# Shaping a minibinder against a sesame S-norcoclaurine synthase-like protein

The target was an S-norcoclaurine synthase-like protein from Sesamum, possibly a single domain of it. The site spanned exposed helix surfaces and neighbouring loops and strands, mixing hydrophobic patches with polar and charged groups.

Target sequence: MVQTKSLEIGVKVSAKEAWTVYGTLLLAKIAVEELPDQFSKLEVLNGNGSSGTIIQVFYTPGSTPPWYKELFKVVDDVRLVKEAEVIEGGALEQGFSYFGTVLEVKEKEGAKEECIVKGTIVYELKDASTPVSTDGLLTILNLAADYLIKHHHHCN

Starting minibinder, 76 residues: MDFEDMSFEEVKDYIEELVKKYLKSSKEEGFDIFMEMFSMASDYYDENPGDDEDDEEEFLVLIEVIKEASELYFKQ

Predicted complex (target, then binder):
């Protein structure tokens, strides 16, 4: 049975500006660079960040599993929606039979220089007692938001 | 330069020139150039009605140029 958990954050940049990070390879690059206690390396195995892209994210040395591969199933640059799933390693060796993420970026109503970023984990458990948390997703979304805010000041 | 008056081909040519700068840029400069390329593609698209499929196709061509450049940039 596929299950979901969602969260949202607000970001004080336009939806289009936020998408330059949330909808591209830069999101994964920021995550790996800013979380050296969890990740050691990012490799792009195929693609440019569009639909069909496959990345490999390596955990810190000595981790079991040592890495995961993620497929970008859908990257819709018009509607600002990204769907990705782990296709090998990672969560699939940690109690999940399926693990994916949906990101959506929307203009905040009445505030075109602000947006809402919604993250949803989509998962299926091998074992119903496996704990599931959005904490990792929230951390990555906030790192990207901080990156956007820091660089937004250069434009002003 | 007034970007409102640029044709699709003029915007694409400008973005392709930015790609050359981007691929040679430092980490500090690279994000600003990347944002500028995306901003140009988005501004072009926003100046056309969002319901037009031809406008979406042109936008996605521009985005693909930017994403190809980004992939090369990450491999350096």

All structures and binding outcomes here were computed predictions, and none was measured in an experiment.

The binder's second helix lay against target residues including Thr20, Thr24 and Leu26. Its third helix ran past the target's loops at Asp77 and Asn48 toward Lys29. A script made each mutant by editing the best design so far, called the parent.

## The aromatic faces of the two helices

The first mutant had methionine in place of Phe59, lysine in place of Glu64 and tyrosine in place of Phe74. Phe59 had rested on target Asp77 and Val78, Glu64 had hydrogen-bonded to target Asn48 and Ser50, and Phe74 had touched target Leu26 and Lys29. Predicted affinity fell sharply. The binder could not be placed reliably, leaving no contacts to show which edit mattered.

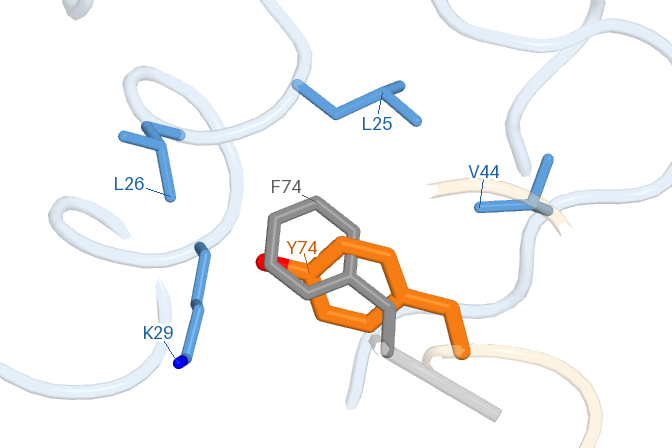
Tyrosine (orange) in place of binder Phe74 (gray), with target Leu25, Leu26, Lys29 and Val44 in blue. Only one of the repeated predictions is pictured each time, with dashes for its possible hydrogen bonds; the text goes by what most predictions agree on, which may be fewer bonds.

Next came leucine in place of Phe38, which had lain against target Thr20 and Thr24, and lysine in place of Phe74, the neighbour of target Leu26 and Lys29. The modelled interaction became far weaker, with no dependable arrangement of the chains. Losing both rings may have removed too much hydrophobic surface.

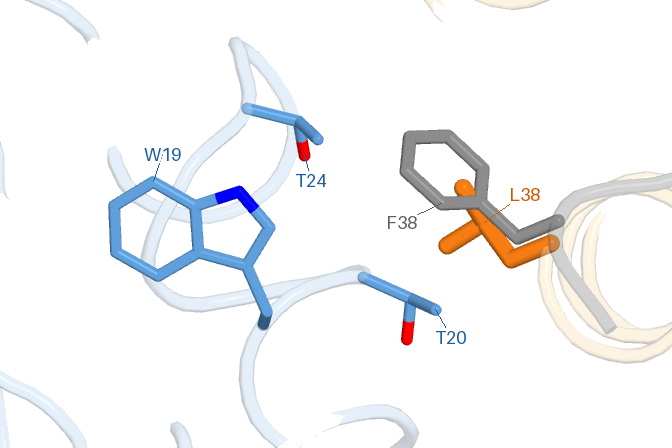
Leucine in place of binder Phe38, overlaid on the parent's pose beside target Trp19, Thr20 and Thr24.

Another mutant had phenylalanine in place of Ser42, which had only grazed target Lys16. The modelled interface improved, and this mutant became the parent. The ring packed against target Lys16, Trp19 and Leu80, probably covering a nonpolar patch beyond serine's reach. Lysine can belong to such a patch because its charge sits at the end of a hydrocarbon chain.

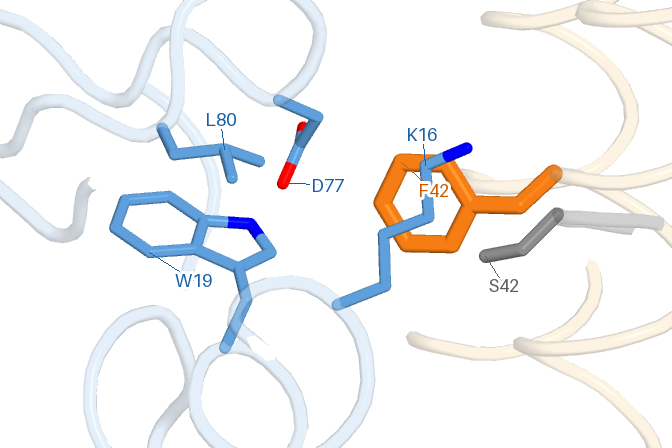
Phenylalanine in place of binder Ser42, with target Lys16, Trp19, Asp77 and Leu80.

Leucine in place of Phe34, arginine in place of Phe42 and asparagine in place of Glu56 came together. On the target, Phe34 had touched Thr20 and Thr24, Phe42 the Trp19 patch, and Glu56 Val78. The combination was predicted to impair binding severely and gave no trustworthy pose. Putting a charge on the nonpolar patch was one plausible cause among several.

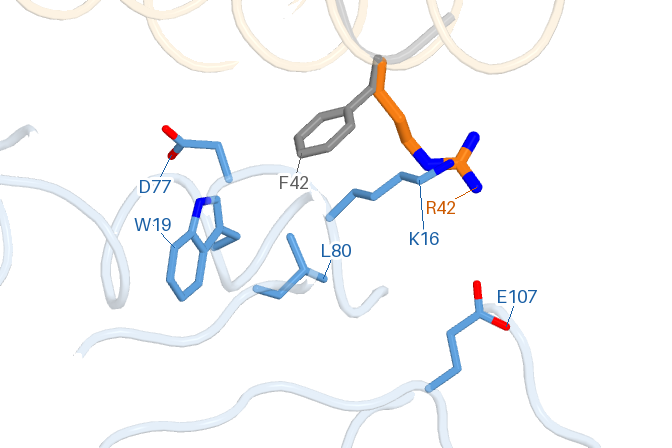
Arginine in place of binder Phe42, overlaid on the parent's pose near target Lys16, Trp19 and Leu80.

## The target's loops at Asn48 and Asp77

With arginine in place of Glu68, which had hydrogen-bonded to target Asn48, predicted affinity fell. Arginine merely brushed that residue, suggesting that the position suited a hydrogen-bond acceptor. Elsewhere, binder Lys27 lost its salt bridge to target Glu33, and binder Phe74 lost touch with target Leu26.

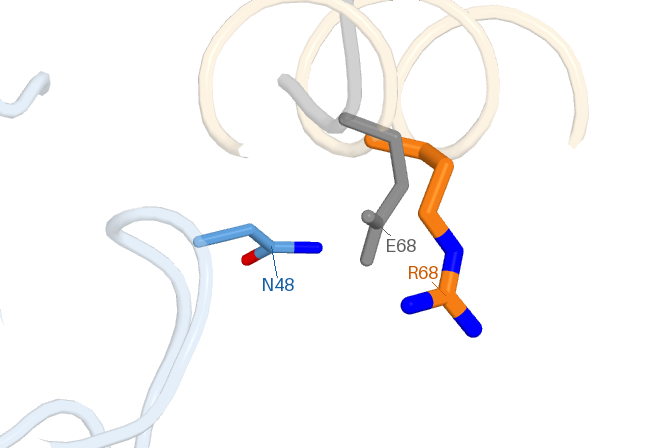
Arginine in place of binder Glu68, beside target Asn48.

The next mutant carried isoleucine in place of Tyr45, glutamate in place of Asp46 and histidine in place of Ile63. Tyr45 had contacted target Val78, Asp46 had formed a salt bridge with target Lys16, and Ile63 had leaned on target Asp77. The modelled interface deteriorated greatly. The binder's position was too uncertain to reveal why.

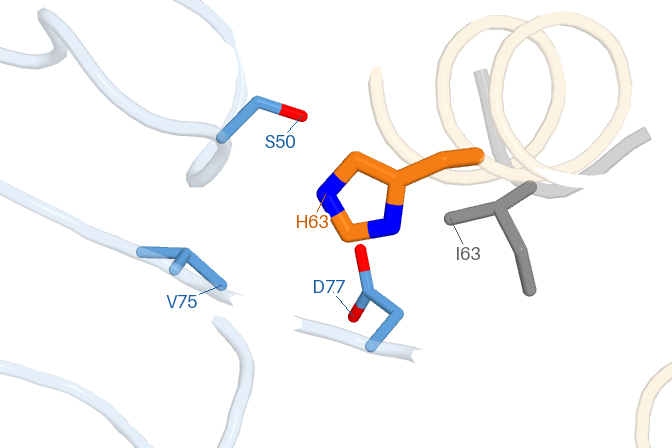
Histidine in place of binder Ile63, overlaid on the parent's pose near target Ser50, Val75 and Asp77.

Threonine in place of Phe34 and leucine in place of Phe42 were combined with tyrosine in place of Lys67. The phenylalanines had covered target Thr20, Thr24 and the Trp19 patch, while Lys67 had touched target Asn48, hydrogen-bonded to target Ser50 and paired with target Asp77. Predicted affinity dropped steeply, and no credible complex emerged. Giving up aromatic packing and a salt bridge together was probably costly.

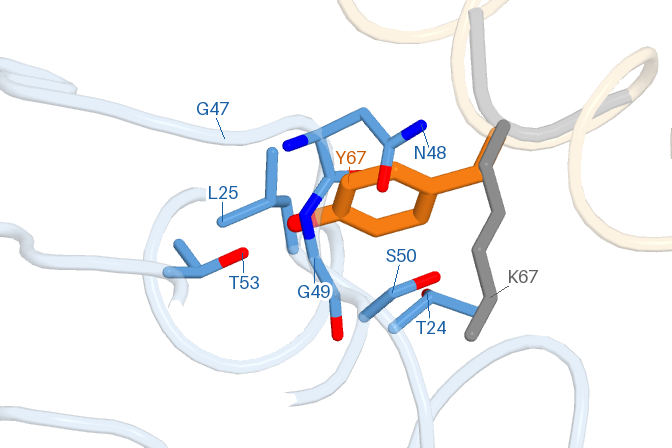
Tyrosine in place of binder Lys67, overlaid on the parent's pose near target Asn48, Gly49 and Ser50.

Then came aspartate in place of Glu56, arginine in place of Ile63 and proline in place of Glu68. The old residues had met target Val78, Asp77 and Asn48, respectively. A much weaker modelled interaction resulted, without a reliable placement. Proline lacks the backbone NH that helices use for hydrogen bonding and may have disturbed the third helix, though its effect was not isolated.

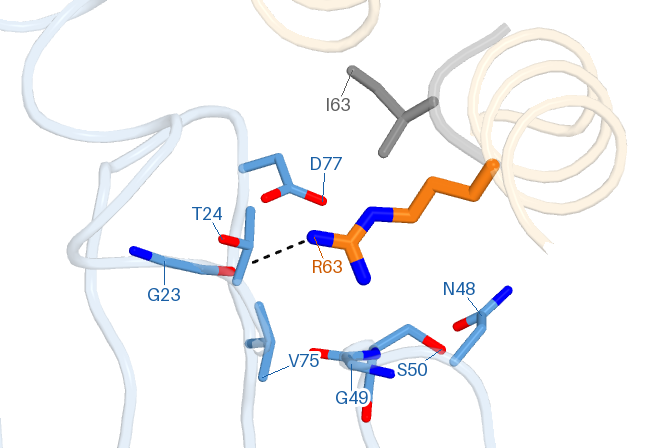
Arginine in place of binder Ile63, with target Ser50, Val75, Asp77 and nearby residues.

One mutant had only tryptophan in place of Phe59, the ring lying on target Asp77 and Val78. This edit was predicted to impair binding greatly. With the pose uncertain, crowding by the larger ring could only be a guess, but the two aromatics were not interchangeable here.

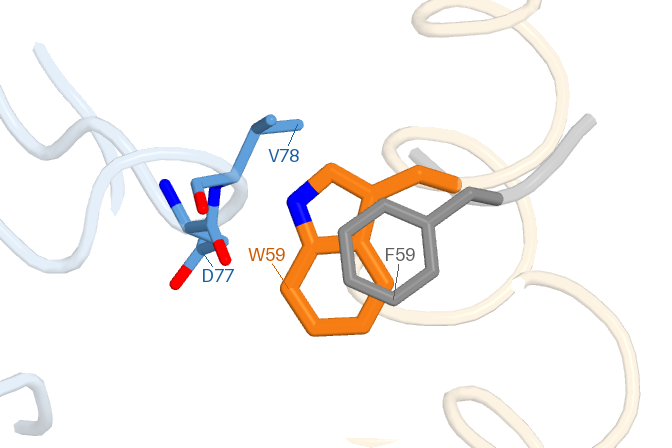
Tryptophan in place of binder Phe59, overlaid on the parent's pose beside target Asp77 and Val78.

Arginine in place of Lys67 altered the residue that engaged target Asn48, Ser50 and Asp77. Predicted affinity was essentially unchanged, so the parent stayed. Arginine kept the salt bridge and traded the hydrogen bond to target Ser50 for bonds to the backbone of target Gly23 and Gly49, apparently an even exchange.

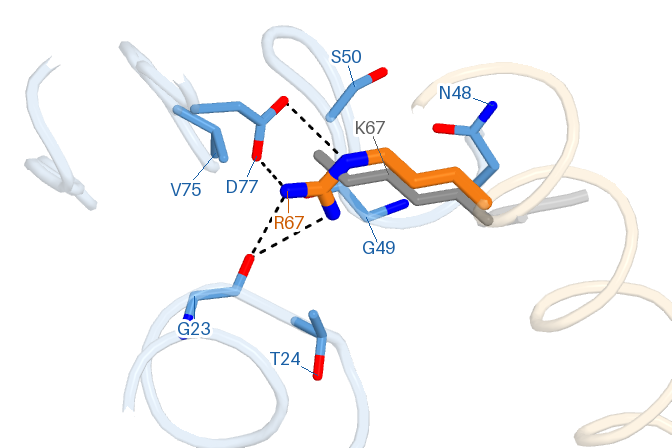
Arginine in place of binder Lys67, with target Gly23, Asn48, Gly49, Ser50 and Asp77.

## The target helix beginning at Leu25

Arginine in place of Lys67 was tried again, with glutamate in place of Ser70. Lys67 had linked the target's Asn48 and Asp77 loops, whereas Ser70 had made no lasting target contact. The modelled interaction got stronger, and both edits were carried forward. Arg67 made the same backbone bonds as before, while Glu70 packed against target Leu25 and hydrogen-bonded to the backbone of target Leu25 and Leu26. Since arginine alone had been neutral, glutamate probably supplied the gain, at least alongside it. The first turn of a helix exposes unpaired NH groups, which a carboxylate can cap.

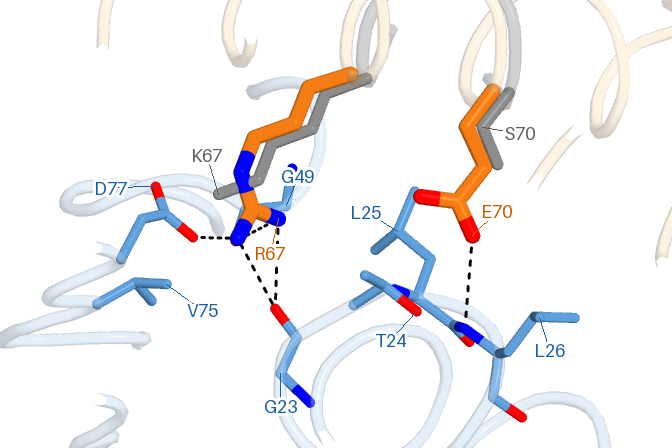
Arginine in place of binder Lys67 and glutamate in place of Ser70, with target Gly23, Leu25, Leu26, Gly49 and Asp77.

Arginine in place of Phe59 was paired with tryptophan in place of Phe74. Phe59 had covered target Asp77 and Val78, and in this parent Phe74 had reached target Lys29, Leu42 and Val44. The modelled interface deteriorated. Arg59 retained only target Val78, and Trp74 lay on target Leu26 and Lys29. Binder Glu56 left target Val78, and binder Glu70 lost its bond to target Leu25, suggesting a poorer fit at both ends of the helix.

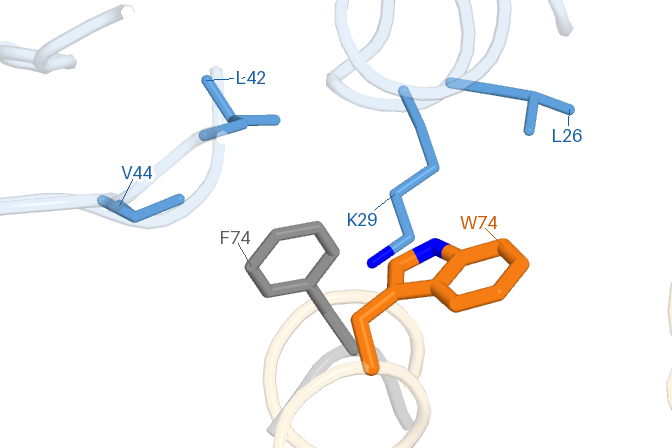
Tryptophan in place of binder Phe74, with target Leu26, Lys29, Leu42 and Val44.

Another mutant had methionine in place of Phe38, which had touched target Thr20 and Thr24, and glutamine in place of Glu70, the cap on target Leu25 and Leu26. Predicted affinity held about level, and the parent was retained. Met38 touched only target Thr20, while Gln70 hydrogen-bonded to target Thr24 and the Leu25 backbone. A neutral amide could apparently do much of the carboxylate's job.

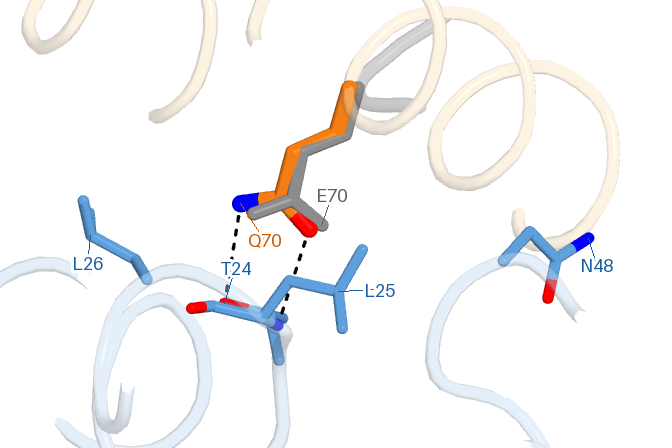
Glutamine in place of binder Glu70, with target Thr24, Leu25, Leu26 and Asn48.

Serine in place of Ile63 and methionine in place of Glu70 changed the residues facing target Asp77 and the Leu25 helix end. The modelled interaction became much weaker. Ser63 scarcely reached target Trp19 and Asp77, and Met70 touched target Leu25, Leu26 and Lys29 without hydrogen bonds. The binder shifted, pulling its Phe31 off target Val21 and His151, while target Glu33 lost binder Lys27 and gained the like-charged binder Glu28 as a neighbour. Losing the cap, the isoleucine's bulk or both may have allowed the slide.

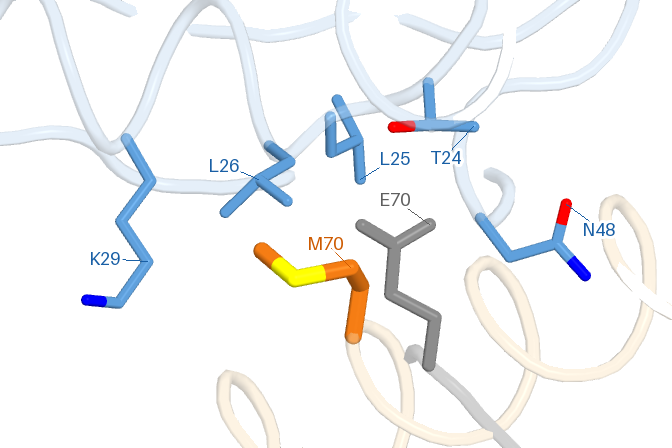
Methionine in place of binder Glu70, with target Thr24, Leu25, Leu26 and Lys29.

## The target helices bearing Trp19 and His151

Tyrosine in place of Phe31, arginine in place of Met35 and asparagine in place of Glu68 followed. Phe31 had nestled among target Val21, Leu26, Tyr147 and His151, Met35 had touched target Glu17 and Thr20, and Glu68 had bonded to target Asn48. Predicted affinity rose, making this mutant the parent. Tyr31 kept the ring's packing and added a hydrogen bond to target Thr20. Arg35 formed a salt bridge with target Glu17, touched target Cys155 and bonded to the backbone of target His151, while Asn68 preserved the bond to target Asn48. Adding polar partners around retained packing probably helped, although no single edit could be credited.

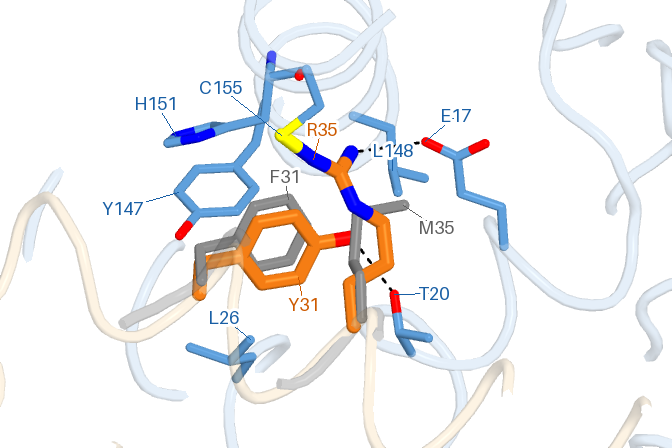
Tyrosine in place of binder Phe31 and arginine in place of Met35, with target Glu17, Thr20, Tyr147, His151 and Cys155.

Leucine in place of Phe42, the ring against target Lys16, Trp19 and Leu80, was then tried alone. It was predicted to impair binding. Leucine reached only target Lys16, so it seemed too small for the patch despite being hydrophobic. Binder Tyr31 also traded its hydrogen bond from target Thr20 to Glu33 and left target Val21 and His151, while binder Arg35 gained a bond to target Thr20.

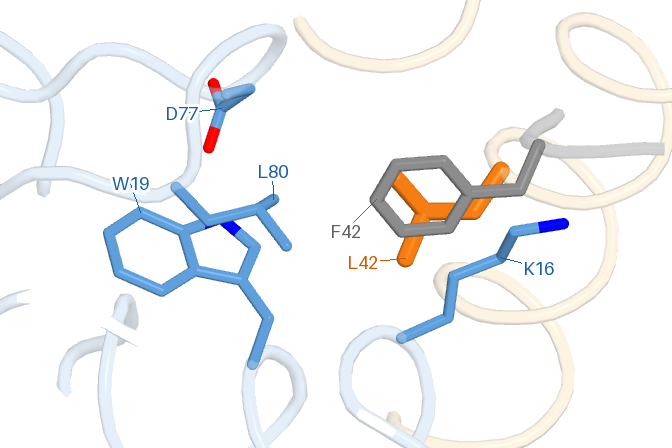
Leucine in place of binder Phe42, with target Lys16, Trp19, Asp77 and Leu80.

Leucine in place of Phe42, over the target's Trp19 patch, was also paired with aspartate in place of Glu64, a hydrogen-bond partner of target Asn48. Relative to the parent, predicted affinity fell. Leu42 again touched only target Lys16, and the changes at binder Tyr31 and Arg35 recurred. The shorter Asp64 hardly reached target Asn48, but leucine alone could have explained the decline.

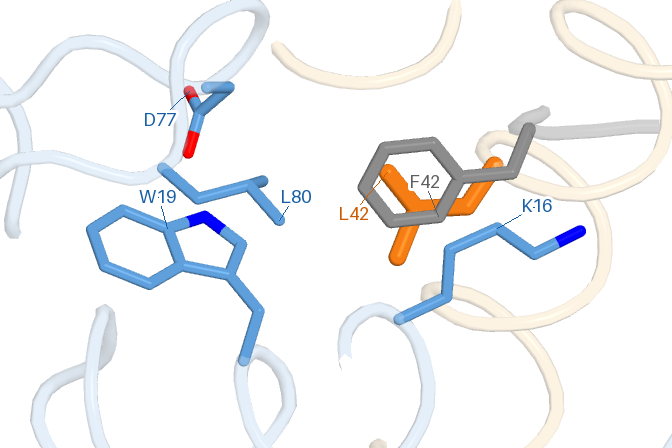
Leucine in place of binder Phe42 in the mutant carrying Asp64, with target Lys16, Trp19, Asp77 and Leu80.

## The whole interface

The best design carried Tyr31, Arg35, Phe42, Arg67, Asn68 and Glu70, and its modelled interaction was far stronger than that of the starting design.

Its sequence: MDFEDMSFEEVKDYIEELVKKYLKSSKEEGYDIFREMFSMAFDYYDENPGDDEDDEEEFLVLIEVIRNAEELYFKQ

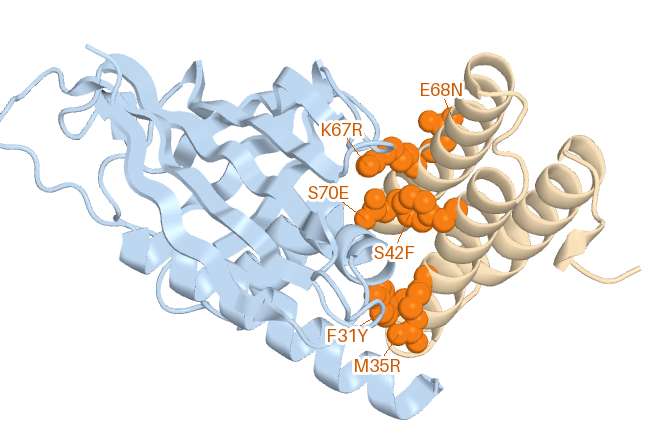
The final complex, with the target pale blue, the binder pale orange and side chains that differ from the start as orange spheres.

On the binder's second helix, the predictions favored phenylalanine at 42, large enough to span target Lys16, Trp19 and Leu80. They also favored, as part of one combined change, tyrosine at 31 beside target Thr20 and arginine at 35 opposite target Glu17. Binder Phe34 and Phe38 covered target Thr20 and Thr24, although methionine at 38 was tolerated in one pairing.

On the third helix, the predictions favored a hydrogen-bond acceptor at 70, glutamate or perhaps glutamine, to cap the target helix at Leu25. The best models also held a positive side chain at 67 for target Asp77, an acceptor at 68 for target Asn48, and hydrophobic packing from binder Phe59, Ile63 and Phe74.

Single edits argued against leucine at binder position 42, tryptophan at 59 and arginine at 68. With less certainty, combined edits argued against removing several interface rings at once, placing proline within the third helix, and giving up hydrogen bonding at 70 while shrinking residue 63.